Student: The target is an AraC family transcriptional regulator from Bacillota: MSFYHILEYIDSHSSEPLEVQELARLCHMSYSHFAKLFRENYGRSCKEYIKYIRLNKAQDLLVNSDLDIDYIAQETGFYDSSHFIRQYKSWRGITPKQERKFIVS

The starting binder is a nanobody: QVQLQESGGGLVQAGGSLRLSCAVSGSVSSILVMGWYRQAPGKQREFVASIWSFGSTSYRDSVKGRFTISRDNAKNTVYLQMNSLKPEDTAVYYCNAITLRSSPTWRIQEYWGQGTQVTVSS

Here is the predicted structure of the unmutated complex.
């Protein structure tokens, strides 16, 4: 797979386990070379990029559905709800539950 | 669709400053990150700076301390303040946006402006 299709691949597989070492292998690169090239092209580590794609997809579900927080975490690729809630709060400053309360008003 | 319009390029002496603007128009949904890239003749397009929707910024090493990316959310505009310009900064500068479409067809999409020329004379 060409490196320049990596964002499209990440988008399509964001709900699944994504290891940066595996992405590097798919591009026929060493981990070090892939990590450097990714930062040079996108200004962020690949791991951070994946995290924020997942968080944005989760926010979209929070805003536009009544789905359980546990289901949203799983559907958007987080290991468990506790991890999801911490990452979301770190990103947004409020929890998923709090975000949903403000939207319903 | 999203459209990006750059402005603020031009000719400047080495050591000078320019401020680039990128106005976003059209159906803006969810912009994850906006950035500036540049391409000199005969070279590949290279990353310059980015700003995420939550305010975090990143820079190419060669421009750190000289360039500053910022955003005005009220105007849907991203700026690149370029100080201490060098002849090697000469390039066409492109605004870039990466968006995520809302469910159910979540899709990352990448948008590019048409570019603005920056020329730094020695």
């Amino acid at each position: 797979m060409s490196f320049y299709h990596i964002l499209e691949y990440i988008d399509s597989h964001s709900s699944e386990p994504l290891e940066v070492q595996e992405l590097a292998r798919l591009c026929h690169m060493s981990y070090s070379h892939f990590a450097k090239l990714f930062r040079e092209n996108y200004g962020r580590s690949c791991k951070e990029y994946i995290k924020y794609i997942r968080l944005n997809k989760a926010q979209d579900l929070l805003v536009n559905s009544d789905l359980d927080i546990d289901y949203i975490a799983q559907e958007t690729g987080f290991y468990d709800s506790s991890h999801f809630i911490r990452q979301y709060k770190s990103w947004r400053g409020i929890t998923p539950k709090q975000e949903r309360k403000f939207i319903v008003s | 669709q999203v459209q990006l319009q750059e402005s603020g390029g031009g000719l400047v002496q080495a050591g000078g400053s320019l401020r680039l603007s990128c106005a976003v128009s059209g159906s803006v949904s969810s912009i994850l990150v906006m950035g500036w890239y540049r391409q000199a003749p005969g070279k590949q397009r290279e990353f310059v700076a980015s700003i995420w929707s939550f305010g975090s910024t990143s820079y190419r090493d060669s421009v750190k301390g000289r360039f500053t990316i910022s955003r005005d959310n009220a105007k849907n505009t991203v700026y690149l303040q370029m100080n201490s310009l060098k002849p090697e900064d000469t390039a066409v500068y492109y605004c870039n946006a990466i968006t995520l479409r809302s469910s159910p067809t979540w899709r990352i999409q990448e948008y590019w402006g048409q570019g603005t020329q920056v020329t730094v004379s020695s």

All structures and binding outcomes here are computed predictions, not laboratory measurements.

Numbering each chain sequentially, binder Ile108 rests against target Asp11 and Ile53, and its backbone hydrogen-bonds to Asp11. Does Ile108Ser weaken the interaction?

Tutor: Yes, the predicted interaction is far weaker, with no reliable binding pose. Serine is probably too small and polar to replace that packing.

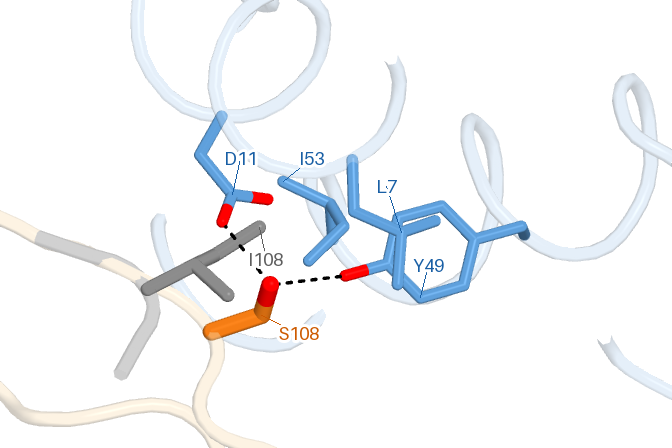
Ile108Ser near target Leu7, Asp11, Tyr49 and Ile53, with the old side chain gray, the new one orange and target residues blue. Only one of the repeated predictions is pictured each time, with dashes for its possible hydrogen bonds; a bond that most other predictions lack is treated as absent in the text.

Student: Binder Ser103, in CDR3, hydrogen-bonds to target Asp60 through both backbone and side chain. Would Ser103Ala tighten or loosen the grip?

Tutor: Neither, the predictions suggest. Alanine keeps the backbone bond, so the hydroxyl seems dispensable. The starting design remains the parent.

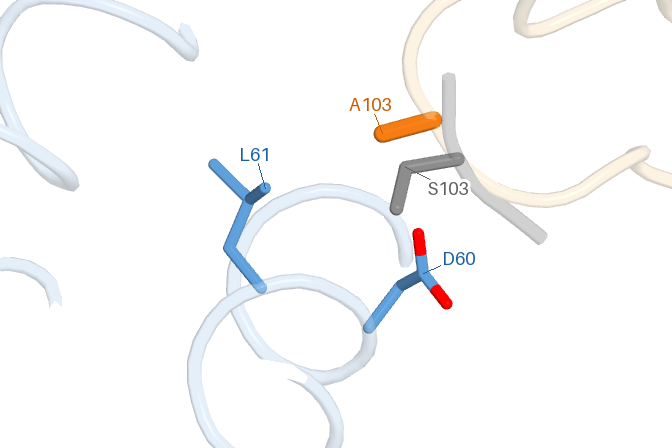
Ser103Ala beside target Asp60 and Leu61.

Student: Binder Ser56 hydrogen-bonds to target Arg44, and binder Leu100 lies against target Asn56 and Lys57. How would Ser56Trp + Leu100Asn fare relative to the parent?

Tutor: Likely far worse, and no convincing complex emerges. Added bulk at 56 or lost hydrophobic packing at 100 could be responsible.

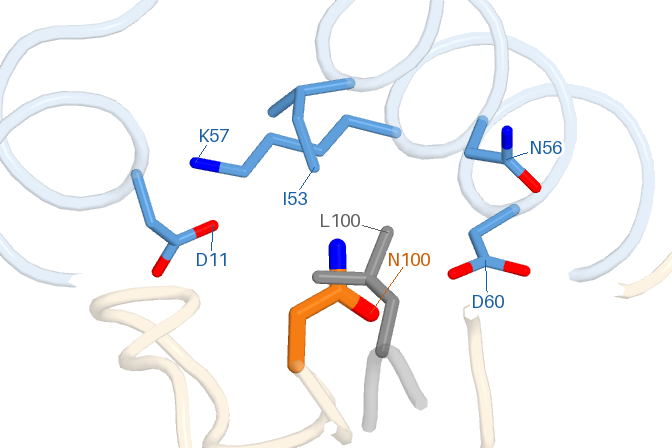
Leu100Asn among target Ile53, Asn56, Lys57 and Asp60.

Student: How would binding shift with Ser103Trp, which also removes the hydroxyl bonded to target Asp60?

Tutor: It is predicted to strengthen. Tryptophan keeps the backbone bond and reaches target Leu61, probably burying hydrophobic surface that serine and alanine cannot. This design becomes the parent.

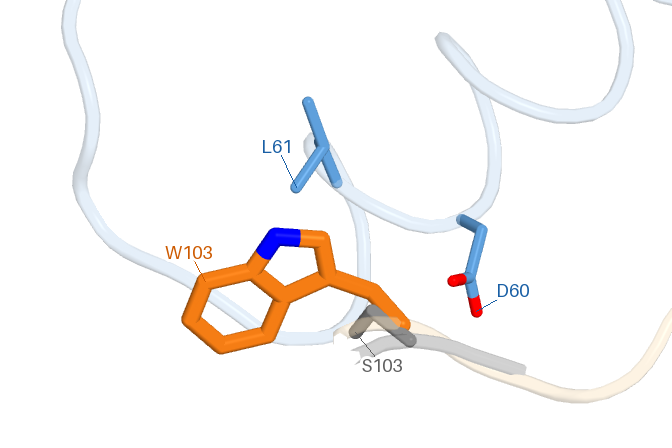
Ser103Trp beside target Asp60 and Leu61.

Student: Binder Phe54 touches target Tyr52 and Trp91, while Ile108 meets target Asp11 and Ile53. With Phe54Tyr + Ile108Gly, would the complex be more or less stable?

Tutor: Far less stable in the predictions, without a dependable pose. Given the serine result, stripping away side chain 108 may suffice, so the tyrosine's own effect is unknown.

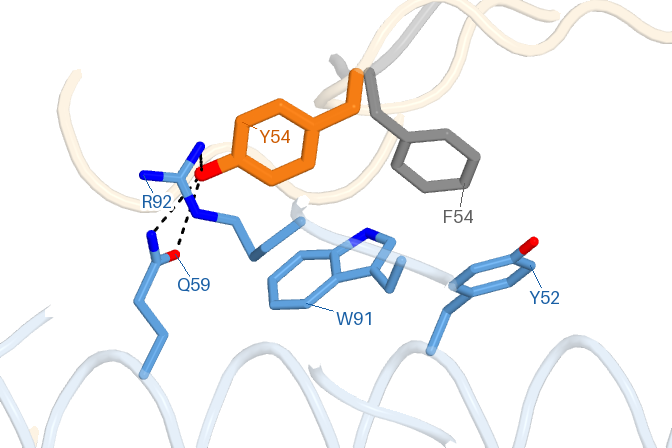
Phe54Tyr among target Tyr52, Gln59, Trp91 and Arg92.

Student: Binder Ser102 only grazes target Asp60. Does Ser102Asn weaken the interaction?

Tutor: Yes, modelled binding weakens. Asparagine settles against Asp60, but binder Thr57 loses its backbone hydrogen bond to target Arg44. The larger residue may nudge the binder out of position.

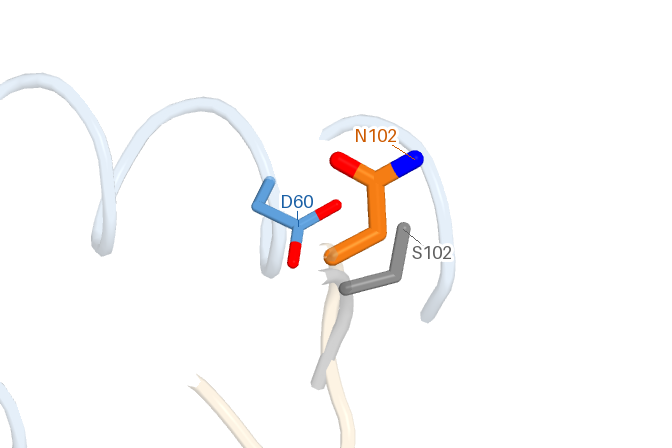
Ser102Asn next to target Asp60.

Student: Would Leu100Val, shortening the CDR3 residue that covers target Asn56 and Lys57, tighten or loosen the grip?

Tutor: Loosen it greatly, by prediction. Valine keeps the Lys57 contact but loses Asn56, suggesting that leucine's reach matters beyond being hydrophobic.

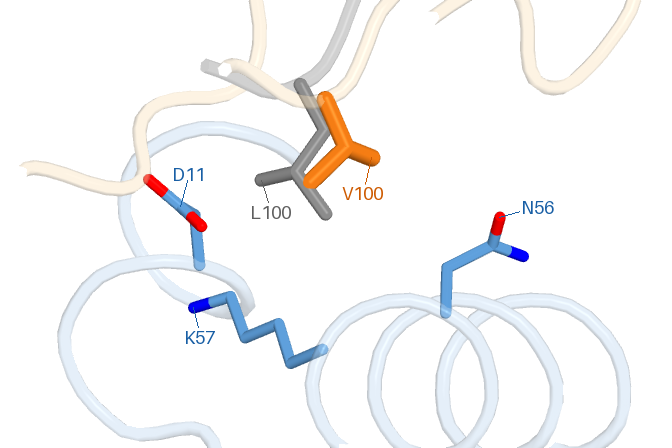
Leu100Val near target Asp11, Asn56 and Lys57.

Student: The parent's Trp103 leans on target Leu61, with its backbone bonded to target Asp60. How would Trp103Leu fare?

Tutor: Likely far worse than the parent, with no trustworthy pose. A broad, flat ring may fit here where a branched chain does not, although the contacts don't explain why alanine is tolerated and leucine is not.

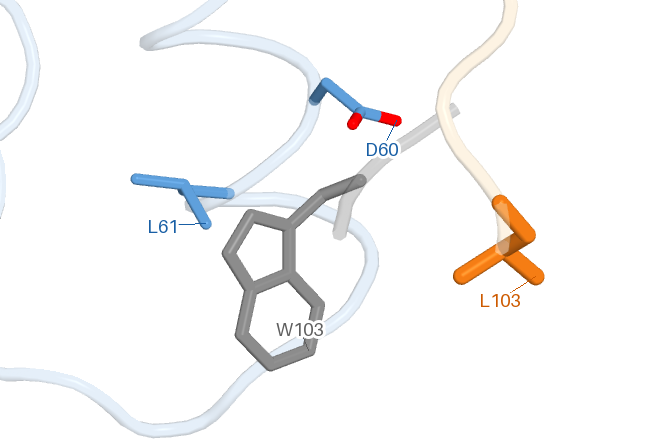
Trp103Leu laid onto the parent's pose, beside target Asp60 and Leu61.

Student: Binder Leu32, in CDR1, contacts target Asn56. How would binding shift with Leu32Tyr?

Tutor: It is expected to weaken sharply. Tyrosine retains Asn56 and adds target Ile53, so the contacts don't account for the drop. Perhaps the ring is too bulky.

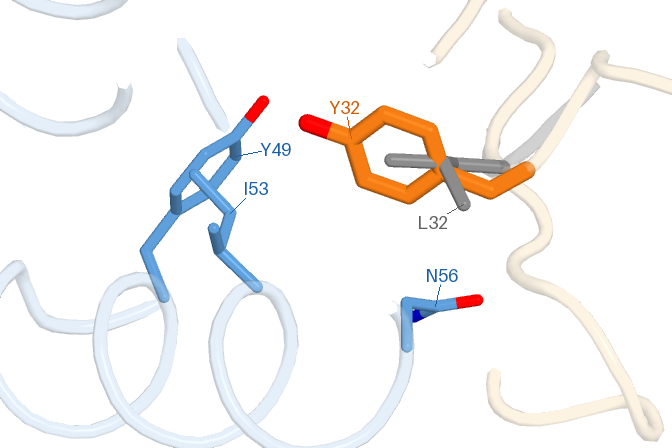
Leu32Tyr near target Tyr49, Ile53 and Asn56.

Student: Binder Ser58, in CDR2, nestles against a target loop, hydrogen-bonding to its Arg44 and the backbone of its Gly43. Would Ser58Asn make the complex more or less stable?

Tutor: Less stable, as modelled. Asparagine keeps the packing and the Gly43 bond, but binder residues 57 and 58 both lose their hydrogen bonds to Arg44. The spacing seems to suit a short hydroxyl side chain.

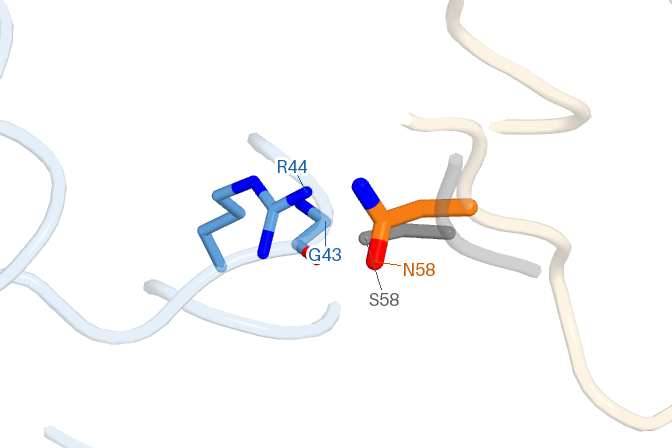
Ser58Asn beside target Gly43 and Arg44.

Student: Does Ser58Met, replacing that same partner of target Gly43 and Arg44, weaken the interaction?

Tutor: Yes, predicted binding is weaker. Methionine touches Gly43 but makes neither hydrogen bond. Binder Phe47 gains contact with target Glu40, yet binder Thr57 loses its Arg44 bond and binder Trp106 leaves target Thr76. A long nonpolar chain probably suits this polar spot poorly.

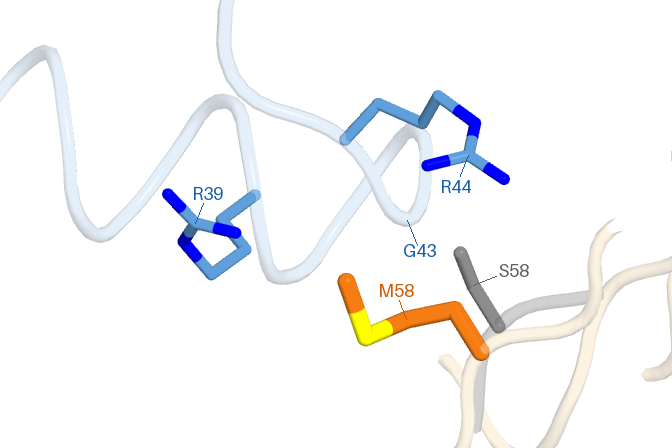
Ser58Met near target Arg39, Gly43 and Arg44.

Student: Binder Leu32 touches target Asn56, whereas binder Gln109 has no lasting target contact. Would Leu32Ile + Gln109Tyr tighten or loosen the grip?

Tutor: Tighten it, the predictions say, and both substitutions join the parent. Ile32 still meets Asn56, and Tyr109 makes no consistent contact. Elsewhere, binder Phe54 reaches target Gln59 and binder Ser102 hydrogen-bonds to target Asp60. The loops may settle differently, but neither substitution can be credited alone.

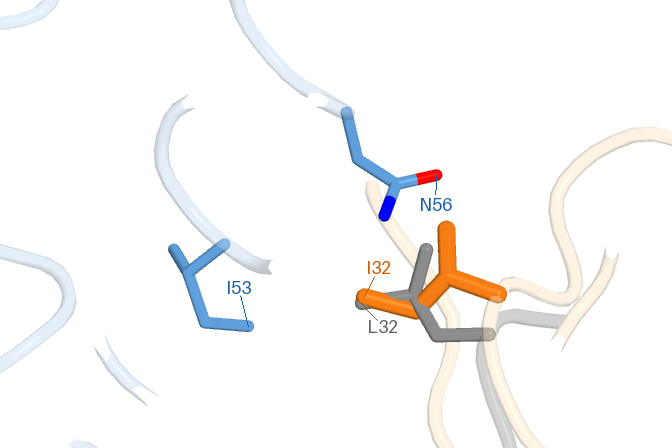
Leu32Ile beside target Ile53 and Asn56.

Student: In this parent, Ile108 sits against target Asp11 and keeps its backbone bond to it. How would a design carrying Ile108Asn fare?

Tutor: Likely far worse, with no well-defined pose. Serine, glycine and asparagine could all offer a backbone bond, so isoleucine's hydrophobic bulk probably holds this stretch in place.

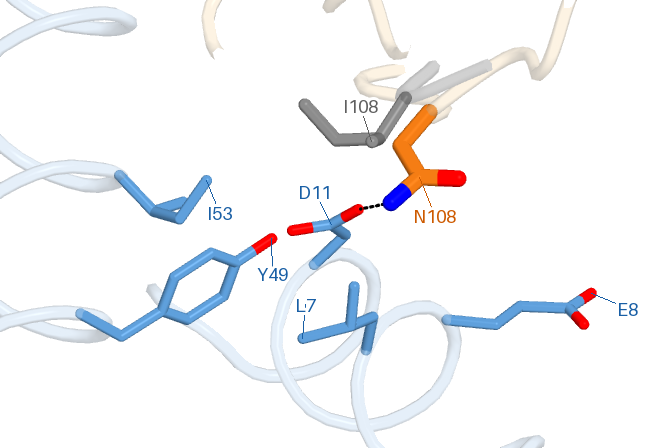
Ile108Asn among target Leu7, Glu8, Asp11, Tyr49 and Ile53.

Student: Binder Ser53 just brushes target Asn56. Binder Trp106 lies across target Lys57, Leu61 and Thr76 and hydrogen-bonds to Asp60. How would binding shift with Ser53Trp + Trp106Ile?

Tutor: Computed binding weakens greatly, and no credible arrangement appears. Isoleucine lacks the indole's broad face and hydrogen-bond donor, a plausible cause, though crowding at 53 could also be responsible.

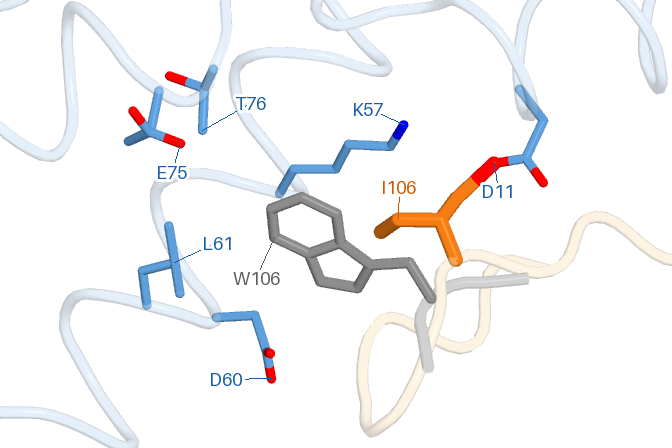
Trp106Ile among target Lys57, Asp60, Leu61 and Thr76.

Student: Binder Ser58 still bonds to target Gly43 and Arg44. If Ser58Arg went in, would the complex be more or less stable?

Tutor: Much less stable, by prediction. Arginine forms a salt bridge with target Glu48, but loses both hydrogen bonds and brings its positive charge close to Arg44. Binder Ser56 also loses its backbone bond to Arg44, amid other shifts. Repulsion and lost bonds probably outweigh the bridge.

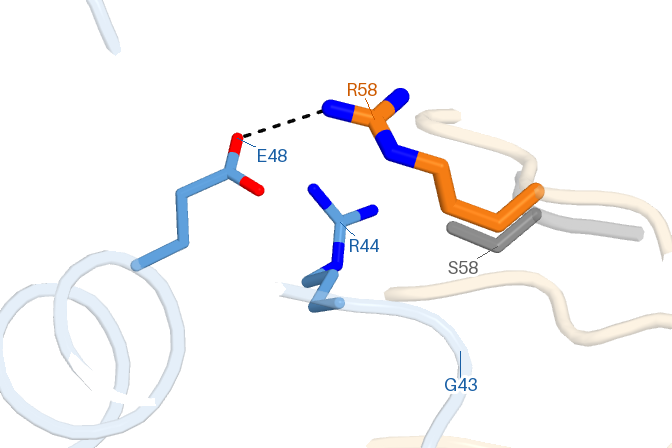
Ser58Arg near target Gly43, Arg44 and Glu48.

Student: Binder Trp52, in CDR2, presses against target Arg44, Tyr49 and Tyr52. Does Trp52Leu weaken the interaction?

Tutor: No, the predicted interaction tightens greatly, and the substitution is kept. Leucine retains target Arg44 and Tyr52 but gives up Tyr49, and binder Phe54 leaves target Gln59. Binder Ile32 and Val33 now meet target Tyr52, with Ile32 adding a backbone hydrogen bond. The smaller side chain probably lets CDR1 close in.

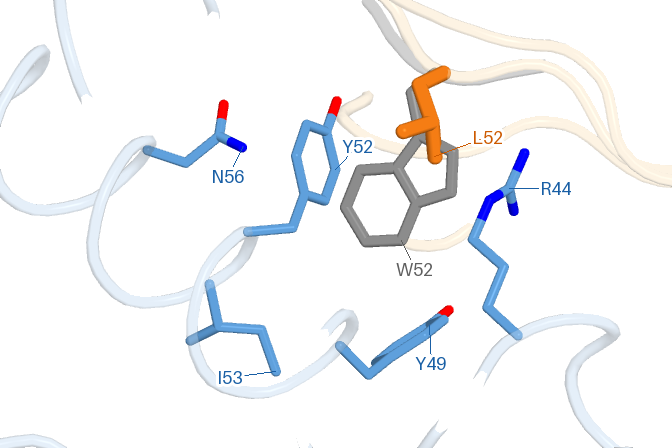
Trp52Leu among target Arg44, Tyr49, Tyr52, Ile53 and Asn56.

Student: Which design comes out best overall?

Tutor: The one carrying Leu32Ile + Trp52Leu + Ser103Trp + Gln109Tyr, predicted to bind far better than the start, with a confidently modelled interface: QVQLQESGGGLVQAGGSLRLSCAVSGSVSSIIVMGWYRQAPGKQREFVASILSFGSTSYRDSVKGRFTISRDNAKNTVYLQMNSLKPEDTAVYYCNAITLRSWPTWRIYEYWGQGTQVTVSS

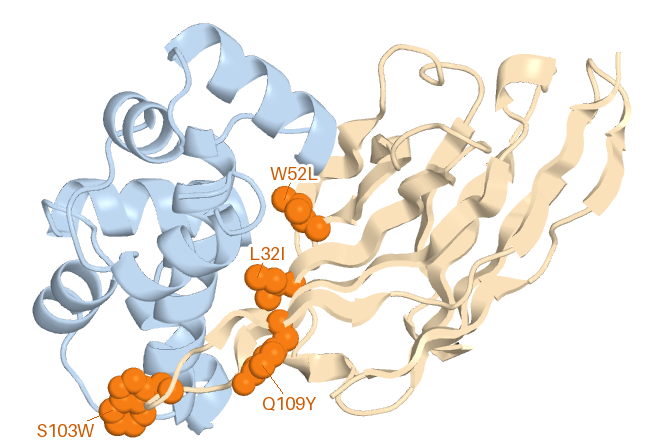
The final complex, with the target pale blue, the binder pale orange and side chains that differ from the start as orange spheres.

Student: What does this target want from a binder?

Tutor: The predictions favor large hydrophobic CDR3 side chains against the target's helices: Leu100 on target Asn56 and Lys57, Trp103 on target Leu61, and Ile108 on target Asp11. Binder Trp106 also looks important, though it is never changed alone. Together with Ser102 and the backbone of Trp103, it hydrogen-bonds to target Asp60.

In CDR2, they favor a small, polar Ser58 against the target's Gly43 and Arg44 loop, and leucine over tryptophan at 52, with CDR1's aliphatic Ile32 and Val33 meeting target Tyr52. Binder Phe54 adds contact with target Trp91 and Arg92, while framework Tyr37 and Phe47 meet target Asn41.

They disfavor small or polar residues at binder position 108, valine at 100, asparagine at 102, leucine at 103, tyrosine at 32, and longer side chains at 58, especially a positive one beside target Arg44.